Minibinder variants against a Sphingomonadales regulator of ribonuclease activity B domain-containing protein

The surface this binder covers is a stretch of beta sheet with a helix alongside it. It belongs to the target, a regulator of ribonuclease activity B domain-containing protein from Sphingomonadales. The 75-residue minibinder pairs its first strand with the edge of that sheet and sets its second helix against the sheet's face. All structures here are predicted, and every change in binding is a computer model's estimate, not a measurement.

Target sequence: MSGPIDPAHLAEEWAIDDEILQNMAAGGDLSHVVREINVQFVGAVADLNKLKNDAAKWGFRSALVSNEDDEWVIELQIDLDTKRETIRELTRKCLEIESEYDIDHDGWGCFACNENGEISDENPA

Starting binder sequence: MIPRSPRGINTFYAALRGYDVTVILDAFKKTARVIFRERKTGEIHIVDMPLEEFERKMVASLRSAARATLKELLR

This is the structural model for those sequences.
């Protein structure tokens, strides 16, 4: 790793990831299923636009910069499973992005997926 | 409108700054349930609203609507 990632910061983010993944598994998520992951950063609009222009280089398939209640946000999409090692690598990449563009990682989110690729009324909630 | 399962109930998980978030979208009842767990305290907050109201908060994503909901809750 050539970026200036603080190991303590990475460990904190990985602990948060583990918490979310545990919740997802308890709720019936099948971690091997590939689904859309939404990732967000906040920062100055000029810096976010630089990331938008480079999004494919980092492996994202789409990016949208918007203003949400006087805060500039970029939302990016990437298709990944939710295996622990997959999400840990995503988070490491997001911290590299923070450093490269001087922006702040603002988390990730996704839908839970079952055997059919989605949670539905066929699976009692 | 963000694509979601054509089935009636979908659950979205997210990490926001300081909170674990679960969003349950029920297309049959036309409701959204947003559940926040504050990581520091373990305190849980649940906000129920009509699905249409939740969708109006979506600027870019379900995650953005959850952020807006949290901001209103903390006001």
């Amino acid at each position: 790793m050539s970026g200036p990632i603080d190991p303590a910061h990475l460990a904190e983010e990985w602990a948060i990831d583990d918490e979310i993944l545990q919740n997802m598994a308890a709720g019936g998520d099948l971690s091997h299923v590939v689904r859309e992951i939404n990732v967000q950063f906040v920062g100055a609009v000029a810096d976010l636009n630089k990331l938008k222009n480079d999004a494919a280089k980092w492996g994202f398939r789409s990016a949208l910069v918007s203003n949400e209640d006087d805060e500039w946000v970029i939302e990016l999409q990437i298709d990944l499973d939710t295996k622990r090692e997959t999400i840990r690598e995503l988070t490491r990449k997001c911290l590299e992005i923070e450093s490269e563009y001087d922006i702040d990682h603002d988390g990730w989110g996704c839908f839970a997926c079952n055997e059919n690729g989605e949670i539905s009324d066929e699976n009692p909630a | 409108m963000i694509p979601r399962s054509p089935r009636g109930i979908n659950t979205f998980y997210a990490a926001l700054r300081g909170y674990d978030v679960t969003v349950i979208l029920d297309a049959f009842k036309k409701t959204a349930r947003v559940i926040f767990r504050e990581r520091k305290t373990g305190e849980i907050h649940i906000v129920d609203m009509p699905l249409e109201e939740f969708e109006r908060k979506m600027v870019a994503s379900l995650r953005s609507a959850a952020r807006a909901t949290l901001k209103e809750l903390l006001r």

Each variant makes one mutation in the binder and is compared with the parent sequence, meaning the best design so far.

What does Arg67Glu, in the binder's second helix, do to binding?

Prediction: It is expected to hurt, and the parent sequence stays. Arg67 forms salt bridges with the target's Glu68, Glu71 and Asp106. Glutamate gives these up and puts a negative charge near Glu68 and Glu71, so attraction probably turns into repulsion. Binder Asp20 also loses its contact with target Ile20.

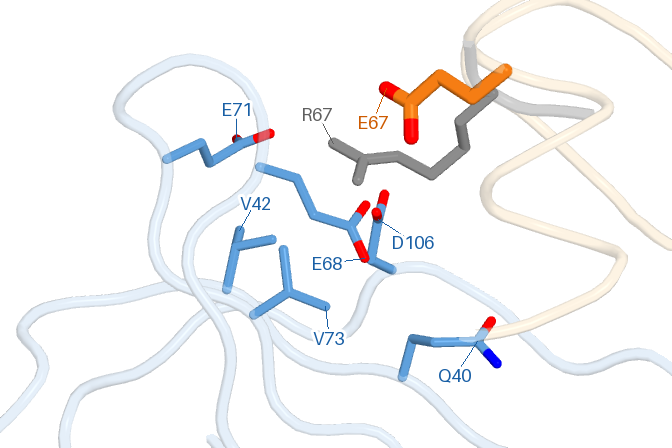
Arg67Glu, with the old side chain in gray, the new one in orange, and target residues including Glu68, Glu71 and Asp106 in blue. Here and below, any dashes link polar atoms that lie close in one sampled model; only those that persist from model to model count as bonds in the text.

How does Phe28Tyr, in a binder loop, compare?

Prediction: It comes out about level and is not kept. Neither ring has a lasting contact with the target, so the added hydroxyl has no evident partner. New contacts from binder Ile9 to target Glu122 and binder Asn10 to target Ile119 bring no clear benefit.

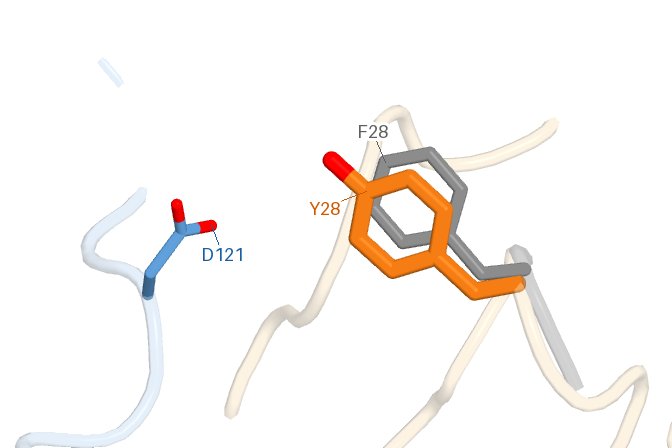
Phe28Tyr, shown with target Asp121.

What follows from Phe12Ile, in the binder's first strand?

Prediction: This variant is far inferior by the score and is dropped. Phe12 lies against the target's Gly109, Cys110 and Phe111, in the middle of the paired strands. With isoleucine, the binder cannot be placed reliably, so there are no new contacts to read. A branched aliphatic side chain may be a poor substitute for a flat ring over glycine.

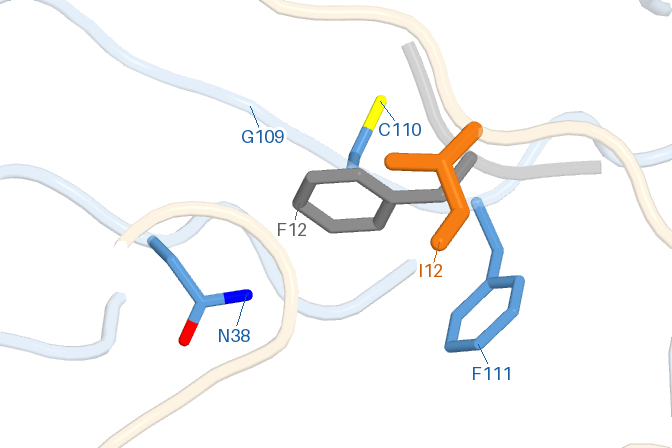
Phe12Ile, shown with target Asn38, Gly109, Cys110 and Phe111.

How does Phe12Leu fare at the same position?

Prediction: It comes out behind, so Phe12 stays. Leucine still meets the target's Cys110 and Phe111 but no longer covers Gly109, and binder Asp20 loses target Ile20. Glycine leaves an open spot on a sheet, which the aromatic ring probably fills better than either aliphatic replacement.

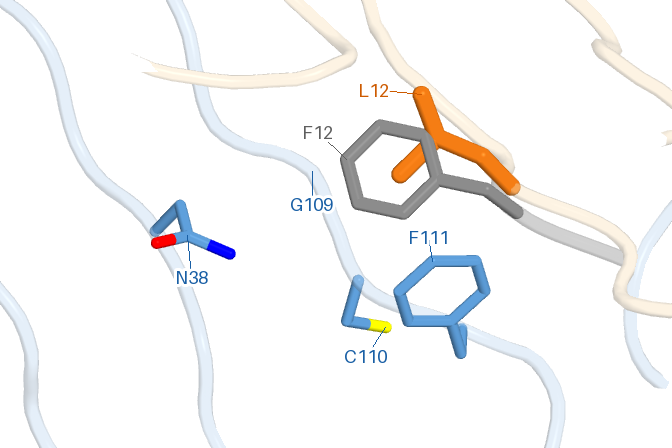
Phe12Leu, shown with target Asn38, Gly109, Cys110 and Phe111.

What is the effect of Arg7Asn, in the loop before the binder's first strand?

Prediction: The variant is superior by the score and becomes the parent sequence. Arg7 rests against target Ser120 and forms a salt bridge with target Glu122, whereas asparagine has no consistent partner. The contacts do not explain the gain. The contact between binder Asp20 and target Ile20 disappears here too, which suggests that its loss alone does not account for the earlier setbacks.

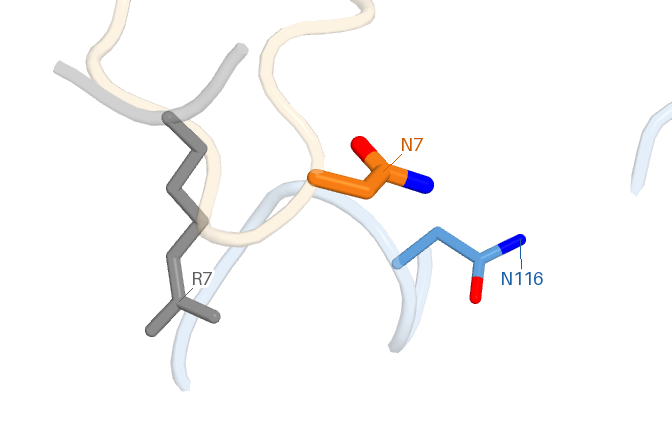
Arg7Asn, with the old binder laid onto the new pose and target Asn116 drawn.

What happens with Leu62Ala, in the binder's second helix?

Prediction: It comes out far ahead and is carried forward with Asn7. Both side chains contact target Phe111, but the smaller one may let the helix settle more comfortably. Elsewhere, binder Ala15 gains contact with target Ile20, binder Arg39 with target Glu19, and binder Arg17 forms a salt bridge with target Glu71. The binder's Arg37, Arg63 and Lys71 lose salt bridges to the target's Glu19, Asp106 and Asp69, respectively. Such scattered changes suggest an adjustment of the whole interface.

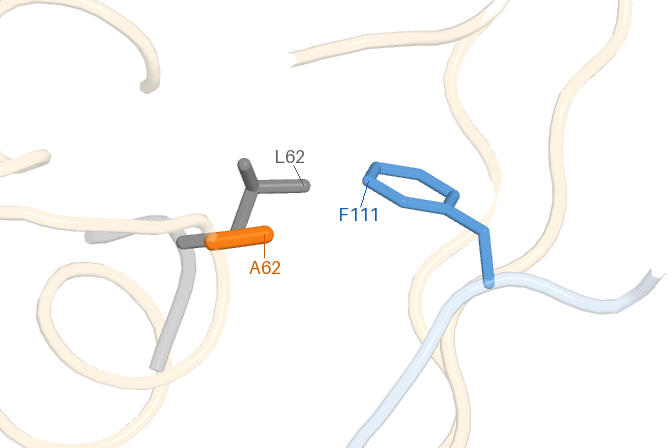
Leu62Ala, shown with target Phe111.

Does Met1Gln, at the binder's amino terminus, change anything?

Prediction: It is expected neither to help nor to hurt, and Met1 stays. Methionine only grazes the target's Glu36 and Phe111, and glutamine only grazes Phe111, so there seems to be little at stake.

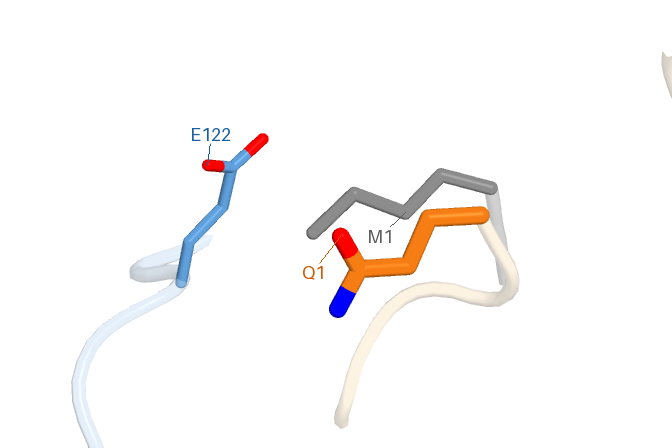
Met1Gln, shown with target Glu122.

Where does Val59Lys, in the loop before the binder's second helix, rank?

Prediction: It is about equal by the score and is set aside. Valine sits against target Glu68, while lysine merely brushes the target's Leu64, Ser66, Asn67 and Glu68. The new positive charge forms no salt bridge despite the nearby acid.

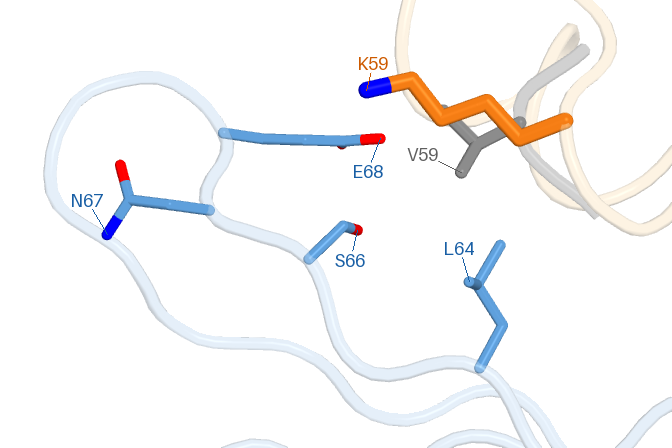
Val59Lys, shown with target Leu64, Ser66, Asn67 and Glu68.

What comes of Arg17Tyr, in the loop after the binder's first strand?

Prediction: The variant roughly ties with the parent sequence, which is retained. Salt bridges with the target's Glu71 and Asp106 give way to glancing contacts. Binder Arg63 gains a hydrogen bond to the backbone of target Trp108, which may compensate, or the bridges may simply be worth little.

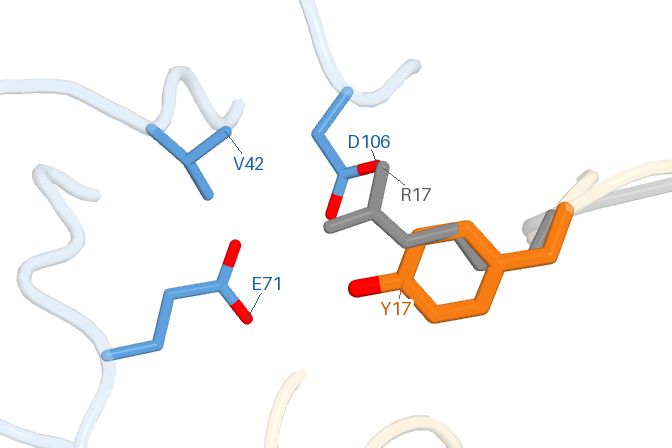
Arg17Tyr, shown with target Val42, Glu71 and Asp106.

How does Ala14Ile, in the binder's first strand, affect binding?

Prediction: It is expected to hurt greatly and is rejected. Both residues make only faint contact with the target's Ile20, Trp108 and Gly109, so the local contacts do not explain the drop. The binder's Arg17, Arg39 and Ser61 lose interactions with the target's Glu71, Glu19 and Asn38, respectively, while binder Arg63 regains its salt bridge to target Asp106. Extra bulk may disturb how the paired strands sit.

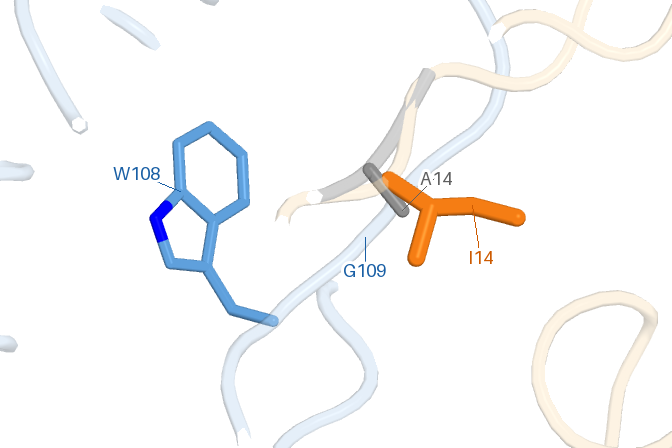
Ala14Ile, shown with target Trp108 and Gly109.

What does Arg67Lys do in the binder's second helix?

Prediction: It comes out about even, and Arg67 stays. Lysine keeps salt bridges with the target's Glu71 and Asp106, though not Glu68. The binder's Arg17, Arg39 and Ser61 lose the same interactions as in Ala14Ile, here without evident cost. Taken with Arg67Glu, this suggests that positive charge matters more than which residue supplies it.

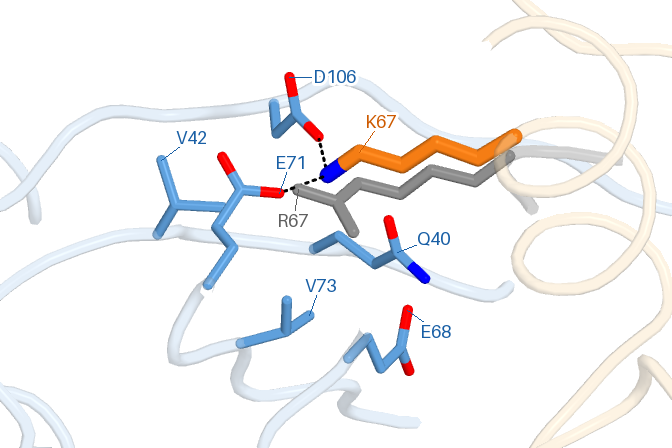
Arg67Lys, shown with target residues including Glu68, Glu71 and Asp106.

How does the charge reversal Arg39Glu, in a binder loop, turn out?

Prediction: The score is essentially unchanged, and the mutation is not adopted. Arginine leans on Ile16 and Glu19 of the target helix and forms a salt bridge with Glu19, whereas glutamate just skims Ile16. That bridge apparently adds little, as is common when water competes for the charges.

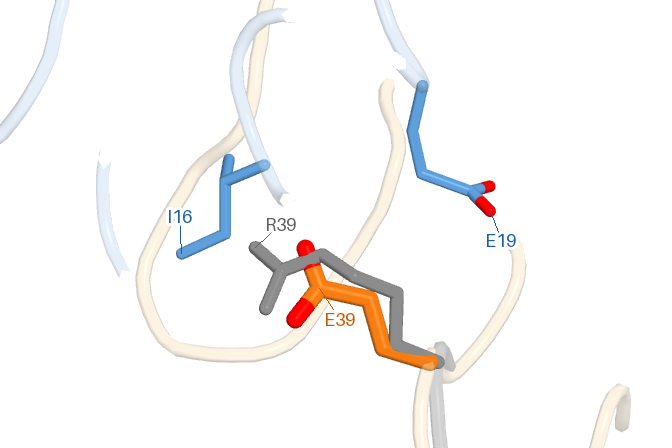
Arg39Glu, shown with target Ile16 and Glu19.

What is the result of Ser61Arg, just before the binder's second helix?

Prediction: The variant falls far behind and is discarded. Serine hydrogen-bonds to the target's Asn38 and Glu75. Arginine loses those bonds, spreads over the target's Glu36, Asn38, Glu75 and Gln77, and forms a salt bridge with Glu36, but it also approaches the target's own Arg61. Lost hydrogen bonds, bulk and repulsion probably outweigh the added contact.

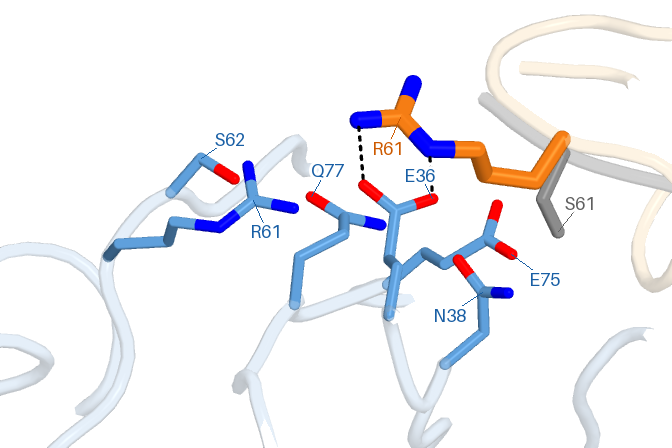
Binder Ser61Arg, shown with target residues including Glu36, Asn38, Arg61 and Glu75.

Does Pro6Ile, in the binder's opening loop, make a difference?

Prediction: It is on a par with the parent sequence, so Pro6 remains. Proline rests on target Asn116, while isoleucine hardly reaches the target's Asn116 and Ile119. Binder Arg17 loses its bridge to target Glu71 and binder Arg39 its packing against target Glu19, again with no apparent penalty.

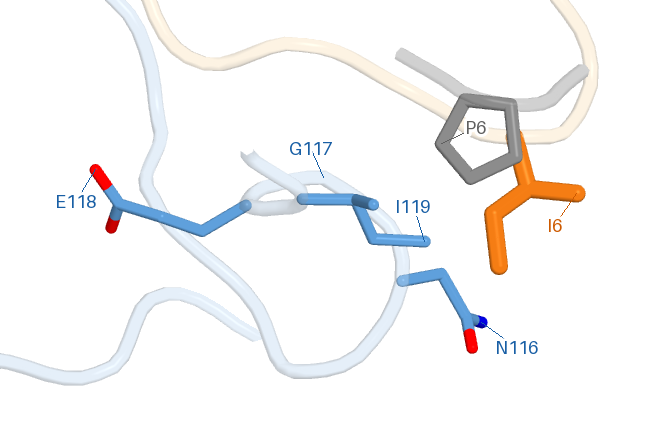
Pro6Ile, shown with target Asn116, Gly117, Glu118 and Ile119.

How does Met1Val compare at the binder's amino terminus?

Prediction: It comes out neither ahead nor behind and is left out. Valine, like methionine, makes only marginal contact with the target's Glu36 and Phe111. Together with Met1Gln, this points to a tolerant position.

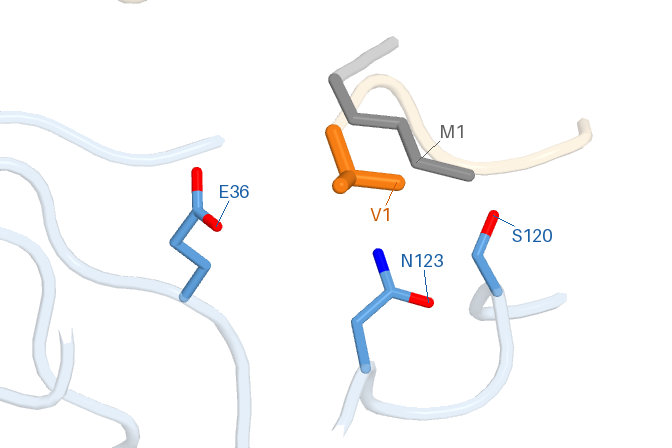
Met1Val, shown with target Glu36, Ser120 and Asn123.

What does Arg63Leu, in the binder's second helix, do to binding?

Prediction: It is expected to help, and it joins the parent sequence. Arginine lies against the target's Asn38, Gln40, Gly107 and Trp108, with hydrogen bonds to Gln40 and the Asp106 backbone. Leucine gives up those bonds and nestles against Asn38, Val39, Gln40 and Trp108. A compact nonpolar side chain may suit this patch because it packs without stripping water from a charge. Binder Arg17 also trades its bridge to target Glu71 for a hydrogen bond to the backbone of target His105, and binder Arg39 lets go of target Glu19.

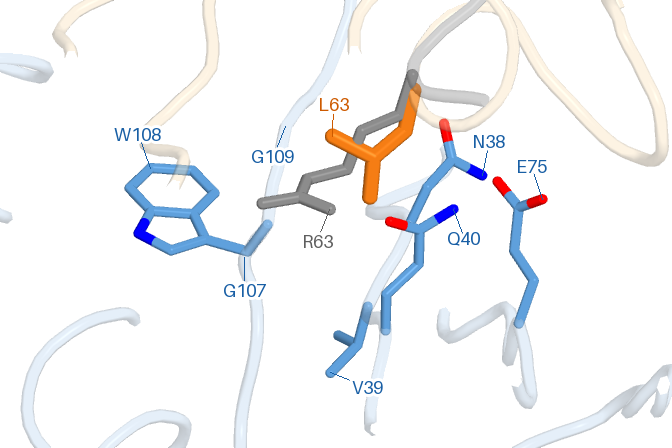
Arg63Leu, shown with target residues including Asn38, Val39, Gln40 and Trp108.

The best design overall carries Arg7Asn, Leu62Ala and Arg63Leu. It is far superior to the starting sequence by the score, and its interface is predicted with confidence.

Final binder sequence: MIPRSPNGINTFYAALRGYDVTVILDAFKKTARVIFRERKTGEIHIVDMPLEEFERKMVASALSAARATLKELLR

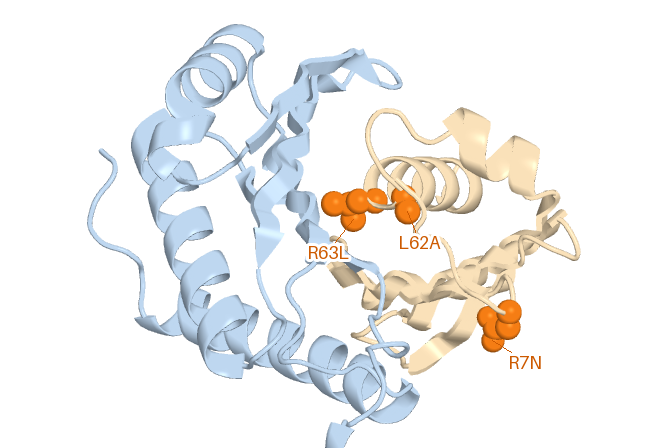
The whole final complex, with the target in pale blue, the binder in pale orange and the side chains that differ from the start as orange spheres.

The predictions favor a binder whose Thr11, Tyr13 and Ala15 pair through the backbone with the target's Ala112, Cys110 and Trp108. Within that binder strand, they prefer phenylalanine to leucine or isoleucine at position 12, and a small alanine at 14. Around the binder's second helix, they favor a small hydrogen-bonding serine at 61 beside target Asn38 and Glu75, alanine at 62 against target Phe111, leucine at 63 against target Val39 and Trp108, and a positive charge at 67 facing target Glu71 and Asp106.

Asparagine is preferred to arginine at binder position 7, for no clear structural reason, while positions 1, 6, 17, 28, 39 and 59 tolerate the mutations tried. By these predictions, the things to avoid in the binder are removing the ring at 12, adding bulk at 14 or 62, placing arginine at 61, and pointing a negative charge from 67 toward the target's acidic patch.